Engineer: What surface does this minibinder cover?

Analyst: It lies across several strands and the neighbouring loops of a thioesterase domain-containing protein from Actinomycetota. All structures and changes in binding here come from computation, not measurement.

Engineer: The target sequence is: MDNTDLSSGLIGMLGIRVVSVDADSCVLSWTTGPEHFQPVGITHGGVFCAAVETAASIAAGAWFGDRGQVVGTSNHTEFLRPVREGTMTATAIPVHRGRSQQLWDVAITDEQGRLVSTGRVRLANLPG

The 64-residue starting binder is: GEEEVRRGLMAMKKMPPHEVNRYYARFLHARRAARAAGEIDDDLTPDELDREFLRALLRALRRR

Backbone model:
Amino acid sequence: MDNTDLSSGLIGMLGIRVVSVDADSCVLSWTTGPEHFQPVGITHGGVFCAAVETAASIAAGAWFGDRGQVVGTSNHTEFLRPVREGTMTATAIPVHRGRSQQLWDVAITDEQGRLVSTGRVRLANLPG
Amino acid sequence: GEEEVRRGLMAMKKMPPHEVNRYYARFLHARRAARAAGEIDDDLTPDELDREFLRALLRALRRR
Repeated sequence: MDNTDLSSGLIGMLGIRVVSVDADSCVLSWTTGPEHFQPVGITHGGVFCAAVETAASIAAGAWFGDRGQVVGTSNHTEFLRPVREGTMTATAIPVHRGRSQQLWDVAITDEQGRLVSTGRVRLANLPG
Repeated sequence: GEEEVRRGLMAMKKMPPHEVNRYYARFLHARRAARAAGEIDDDLTPDELDREFLRALLRALRRR
């Protein structure tokens, strides 16, 4: 189990943990529950947006490495199934990794393997 | 058909979740490309999408 610490800030508040990271992927996991609910009582869509952004950003940063910083420039996240409680797995894979920009797709599934949410994140490479 | 969905589901159950997600992300990428090219114009429910994914997963695993 990867002990990469995301305990501060938004991601820490959401309980999202890194399962694995390398230059070609990032896997996150969390257990969604009442602390993640929007007022109607299902997981707030923003939680999925945050997981999508974070998985893509970590993977993109790992790929770009010591060449500089990577910052997200757009996030398009779809919400496909309402979710109350359960363990979510987010996995980012690359679509395009260029000199100035990266594009990553993220899939989020529940414990049954059903697609809950999907996203695409564009990021800028900032050499430095 | 239904047999492919069933076999895809059985295969999926033997996979770690992150591998399933890797295939799912690739499947969705291909669908986006096909839609942009005018090759598909469907509006699938989440259950229908999962079933299409399971068929695609089975085919992808057979090519390995």

What does R22K do in the binder's second helix?

Analyst: R22 only grazes target S25, T91 and I93. The substitution is predicted to be neutral, so the start remains the working design. Lysine rests against target T91 and I93, apparently with little gain from exchanging one long, positive side chain for another.

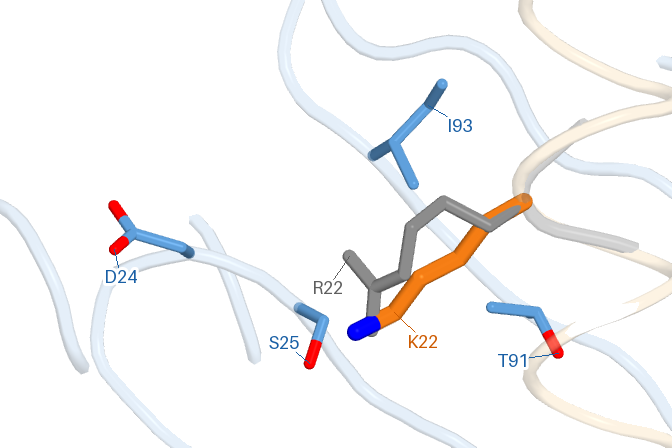
R22K near target S25, T91 and I93, with the old side chain gray, the new one orange and target residues blue. Here and below, any dashes link polar atoms that lie close in one sampled model; only those that persist from model to model count as bonds in the text.

Engineer: What about A25G with D47E?

Analyst: A25, in helix 2, touches target I93, while D47, in helix 3, forms a salt bridge with target R81. Predicted affinity falls, and the pair is set aside. The mutant has no reliable pose. Glycine may cost both packing and helix stability, but its effect cannot be separated from the glutamate's.

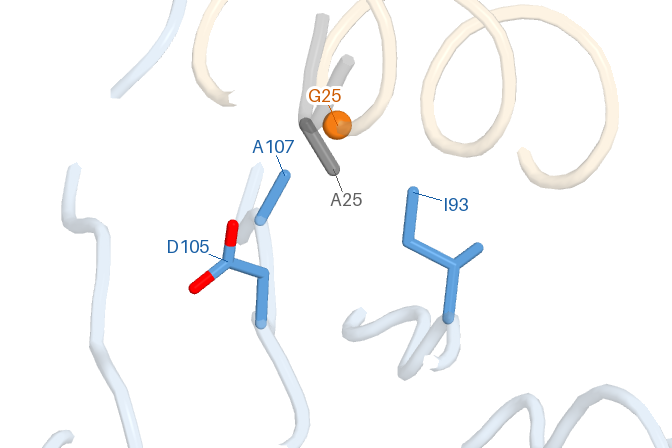
A25G beside target I93, D105 and A107.

Engineer: And A25I?

Analyst: The alanine's only contact is target I93. Predicted affinity rises sharply, and this becomes the working design. Isoleucine reaches target I93, D105, V106 and A107, probably filling space over the strands that a methyl group leaves empty. Elsewhere, binder Y24 gains contact with target T109, while binder L28 loses its packing against target L115 and binder H29 its hydrogen bond to target R120.

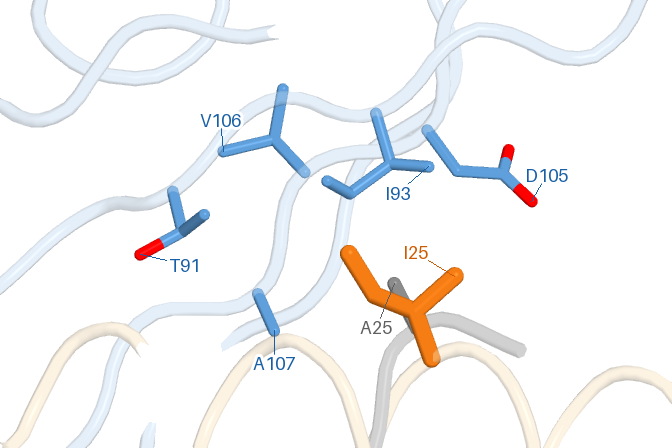
A25I among target I93, D105, V106 and A107.

Engineer: How does N21Q fare?

Analyst: N21, in helix 2, hydrogen-bonds to the target backbone at T89 and A107, and also to target T91 and T109. The substitution is expected to hurt badly and is not kept. No dependable pose emerges. Glutamine has the same amide, but its extra methylene may push that group out of register with its partners.

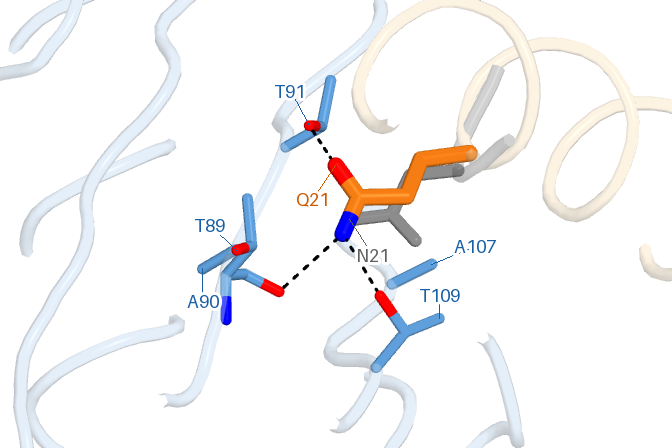
N21Q with target T89, T91, A107 and T109.

Engineer: Suppose M10E, R32E and D50G come together?

Analyst: M10, in helix 1, has no stable target contact. R32, in helix 2, pairs with target D105 but sits near the positive target R120, and D50, in helix 3, pairs with target R81. The combination is predicted to be beneficial, and all three join the working design. E32 forms a salt bridge with target R120, while E10 and G50 make no lasting contact. Turning repulsion into attraction is a plausible reason, though no mutant isolates it.

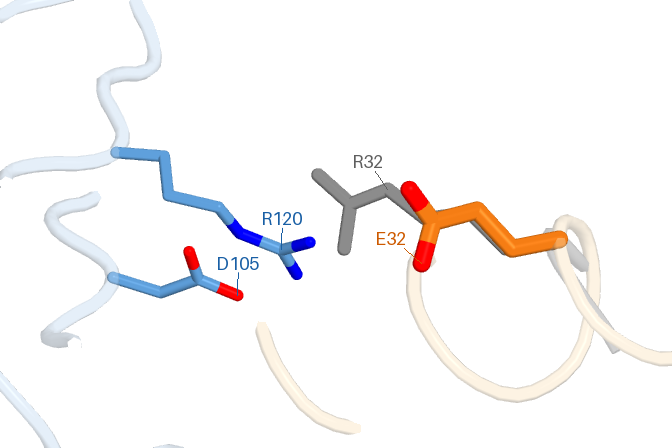
R32E near target D105 and R120.

Engineer: What happens with N21A, R22M and Y24V?

Analyst: All are in helix 2. N21 holds its hydrogen-bond network, and R22 leans on target I93. Y24 lies against target T109 and L115 and hydrogen-bonds to the target backbone at G113 and L115. Predicted affinity falls steeply, so the working design stays. The mutant cannot be placed with confidence, but neither alanine nor valine can supply the side-chain hydrogen bonds of the residue it replaces, which may explain the loss.

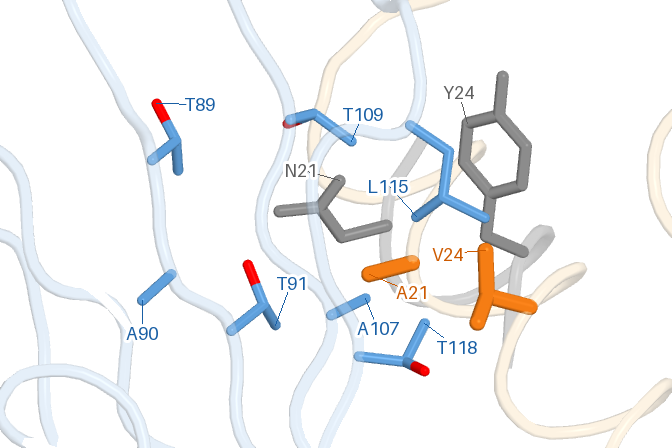
N21A and Y24V with target T89, T91, A107, T109 and L115.

Engineer: And G1S with H29R?

Analyst: G1, at the binder's tip, has no regular partner. H29, in helix 2, touches and hydrogen-bonds to target D105. The pair is expected to help, and both carry forward. S1 remains free of steady contact, while R29 makes a salt bridge with target D105 and hydrogen bonds to the target backbone at I93 and P94. Arginine's reach and charge may outweigh its closeness to target R120, although a contribution from serine cannot be excluded.

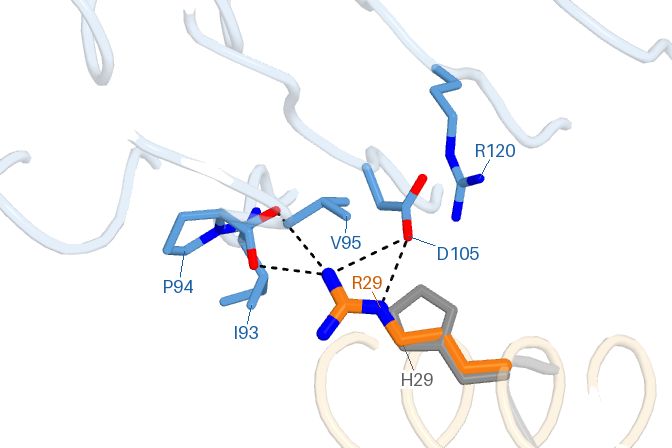
H29R among target I93, P94, D105 and R120.

Engineer: What do M12S, N21V and P46K do?

Analyst: M12, in helix 1, touches target G113, and N21 bonds to the strands. P46, in helix 3, rests against target R81 and hydrogen-bonds to it through the binder backbone. This mutant is predicted to be strongly deleterious and is dropped. Its pose is uncertain. Valine lacks asparagine's amide, a likely cost, but the other substitutions could also disturb loop contacts.

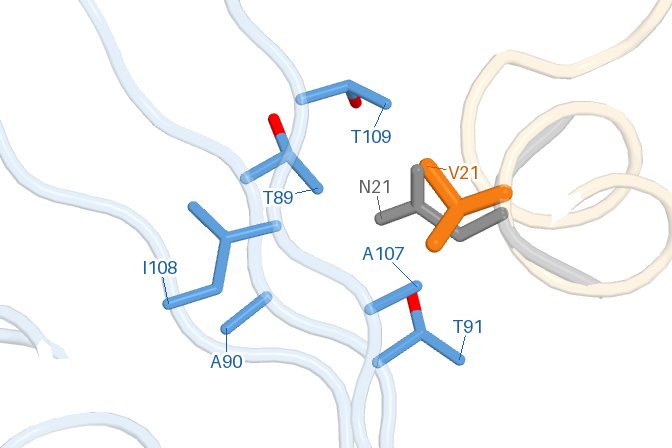
N21V, overlaid on the working design's pose, near target T89, T91, A107 and T109.

Engineer: How about R22L, I25S and L28H?

Analyst: R22 now hydrogen-bonds to target S25 and touches target I93. I25 covers the patch from target I93 to A107, and L28, also in helix 2, just brushes target L115 and T118. There is a large fall in predicted affinity, and none is retained. No trustworthy pose is available. A small, polar serine plausibly gives up isoleucine's packing, though the blame may be shared.

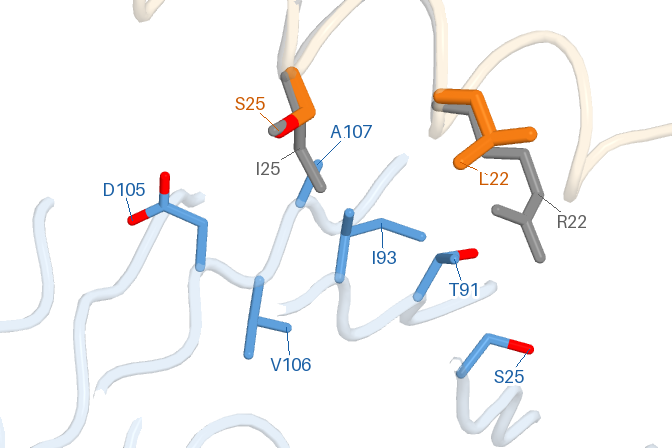
I25S and R22L, overlaid on the working design's pose, with target S25, I93, D105 and A107.

Engineer: What of I25Y with R29F?

Analyst: I25 sits against target I93, D105, V106 and A107, and R29 bonds to target D105 and the nearby backbone. The pair is expected to hurt greatly, leaving the working design unchanged. The binder's placement is unresolved. Tyrosine may be too bulky for the space, and phenylalanine cannot reproduce arginine's polar bonds.

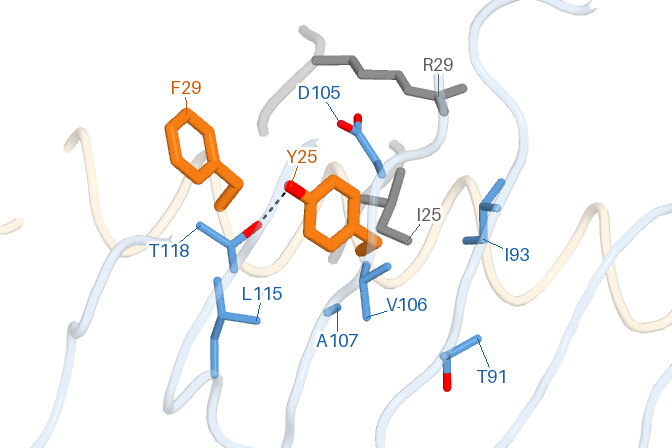
I25Y and R29F near target I93, D105, V106 and A107.

Engineer: And N21Y with P46Y?

Analyst: N21 bonds to target T89, T91, A107 and T109, while P46 meets target R81. Predicted affinity falls a long way, and neither is kept. With no reliable pose, the reason is an inference: a large ring probably cannot fit where asparagine lies close to the strands, and replacing proline may add to the cost.

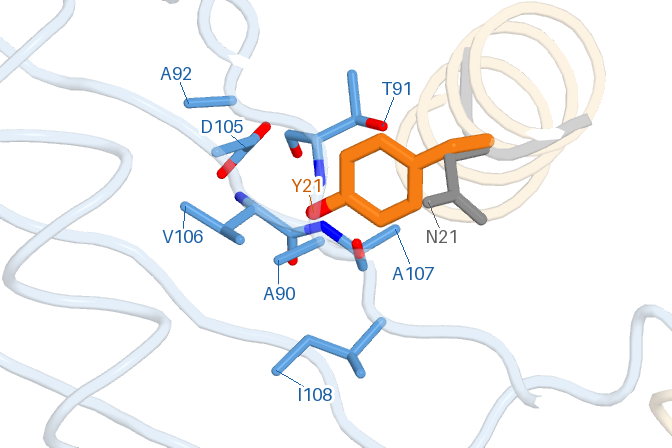
N21Y, overlaid on the working design's pose, beside target A90, T91, A107 and I108.

Engineer: What does P46H do alone?

Analyst: Proline has its packing and backbone hydrogen bond with target R81. The substitution is predicted to be deleterious, so proline stays. Histidine instead touches target L80 and hydrogen-bonds to its backbone. Those contacts seem not to repay the ones lost, and proline's rigid ring may also help position this part of helix 3.

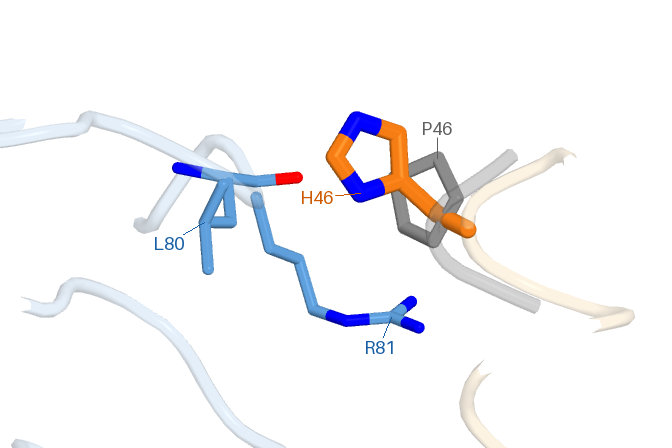
P46H beside target L80 and R81.

Engineer: And N21A by itself?

Analyst: Besides its hydrogen bonds, N21 fits against target T91, A107 and T109. Predicted affinity falls sharply, and the mutant is set aside. Alanine keeps only a contact with target T91. Binder H18 picks up target T91 and binder V20 target G113, but binder I25 loses target V106 and binder P46 lets go of target R81. The amide's bonds therefore appear to seat the wider interface.

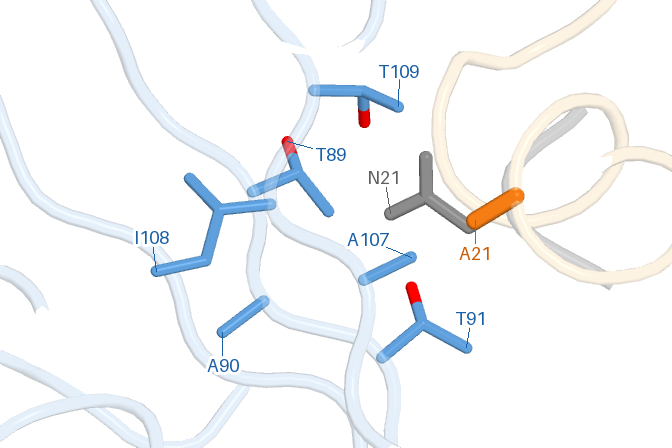
N21A with target T89, T91, A107 and T109.

Engineer: How do Y24I, R29K and P46I fare together?

Analyst: Y24 engages target T109, G113 and L115, R29 bonds to target I93, P94 and D105, and P46 meets target R81. The set is expected to hurt severely and is not adopted. Its contacts cannot be assigned reliably. Isoleucine lacks tyrosine's ring and hydroxyl, lysine keeps the charge without arginine's broad hydrogen-bonding group, and proline's rigidity is gone, so any of them could contribute.

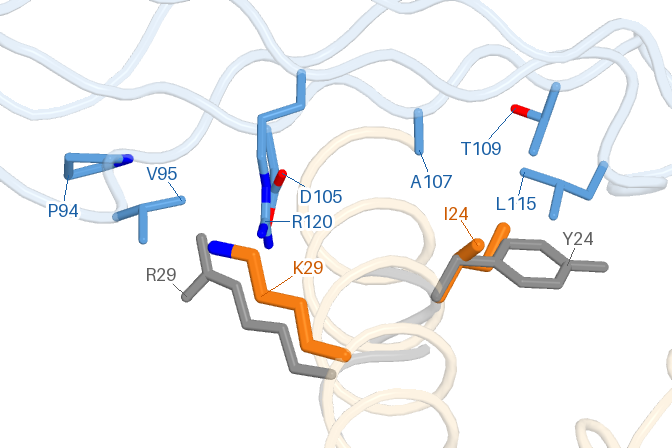
R29K and Y24I, overlaid on the working design's pose, near target P94, D105, T109 and L115.

Engineer: What about N21G?

Analyst: The asparagine links the target strand carrying T89 and T91 with the one carrying A107 and T109. Glycine is predicted to be highly deleterious, so N21 remains. G21 hardly reaches target T91 and A107. Binder Y24 gains contact with target R114, but binder P46 again loses target R81. Since glycine adds no bulk, the missing bonds and perhaps a looser helix are the likely causes.

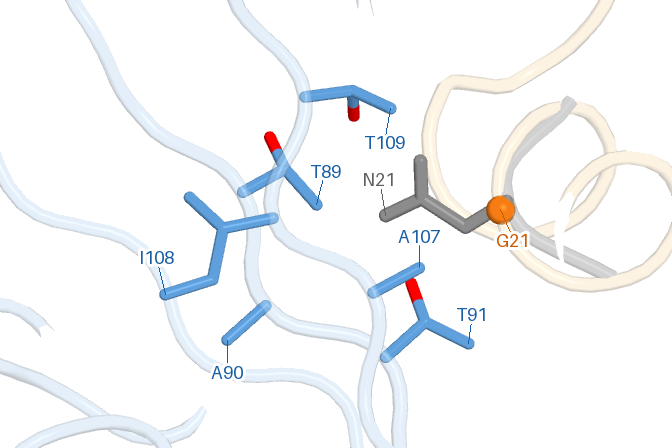
N21G near target T89, T91, A107 and T109.

Engineer: And M12S, H18E and N21V?

Analyst: M12 touches target G113, H18 in helix 2 rests on target V27, and N21 bridges the strands. Predicted affinity falls heavily, and the working design stands. No convincing pose results. Losing the amide could be enough, given the single substitutions at binder position 21, so this says little about M12S or H18E individually.

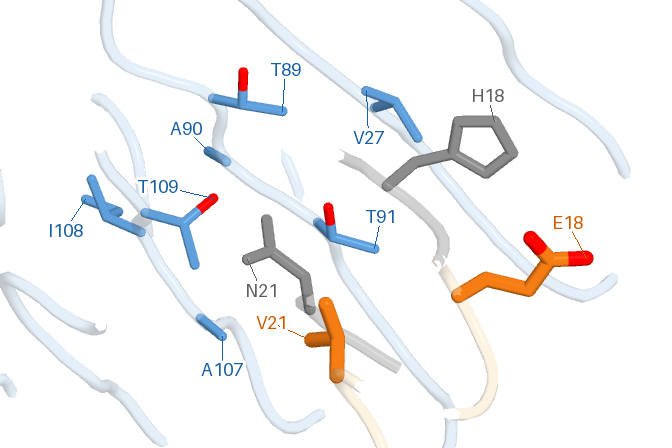
N21V and H18E with target V27, T89, T91, A107 and T109.

Engineer: Which design ranks highest overall?

Analyst: The one carrying G1S, M10E, A25I, H29R, R32E and D50G, with a confidently modelled interface and predicted affinity far above the start. Its sequence is: SEEEVRRGLEAMKKMPPHEVNRYYIRFLRAREAARAAGEIDDDLTPDELGREFLRALLRALRRR

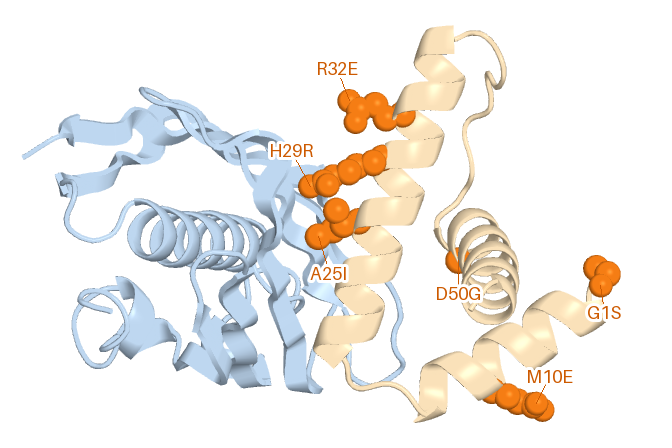
The final complex, with the target pale blue, the binder pale orange and side chains that differ from the start as orange spheres.

Engineer: What does this target want from a binder?

Analyst: The predictions favor a helix laid across the strands, with asparagine at binder position 21 to bond to the target backbone and threonines, and isoleucine at 25 to fill the patch by target I93 and A107. Single substitutions support both, and also favor proline over histidine at binder position 46, beside target R81.

They also favor binder R29 facing target D105 and binder E32 facing target R120, though that evidence comes from combined substitutions. Binder Y24 reaches the target loop at G113 and L115, and binder D47 pairs with target R81, but neither is varied alone. Binder position 22 accepts arginine or lysine about equally.

The clearest thing to avoid is replacing binder N21, where predicted affinity falls steeply with smaller residues and even with glutamine. Mutants with glycine, serine or tyrosine at position 25 also rank poorly, always alongside other changes, which suggests keeping a medium-sized hydrophobic side chain there.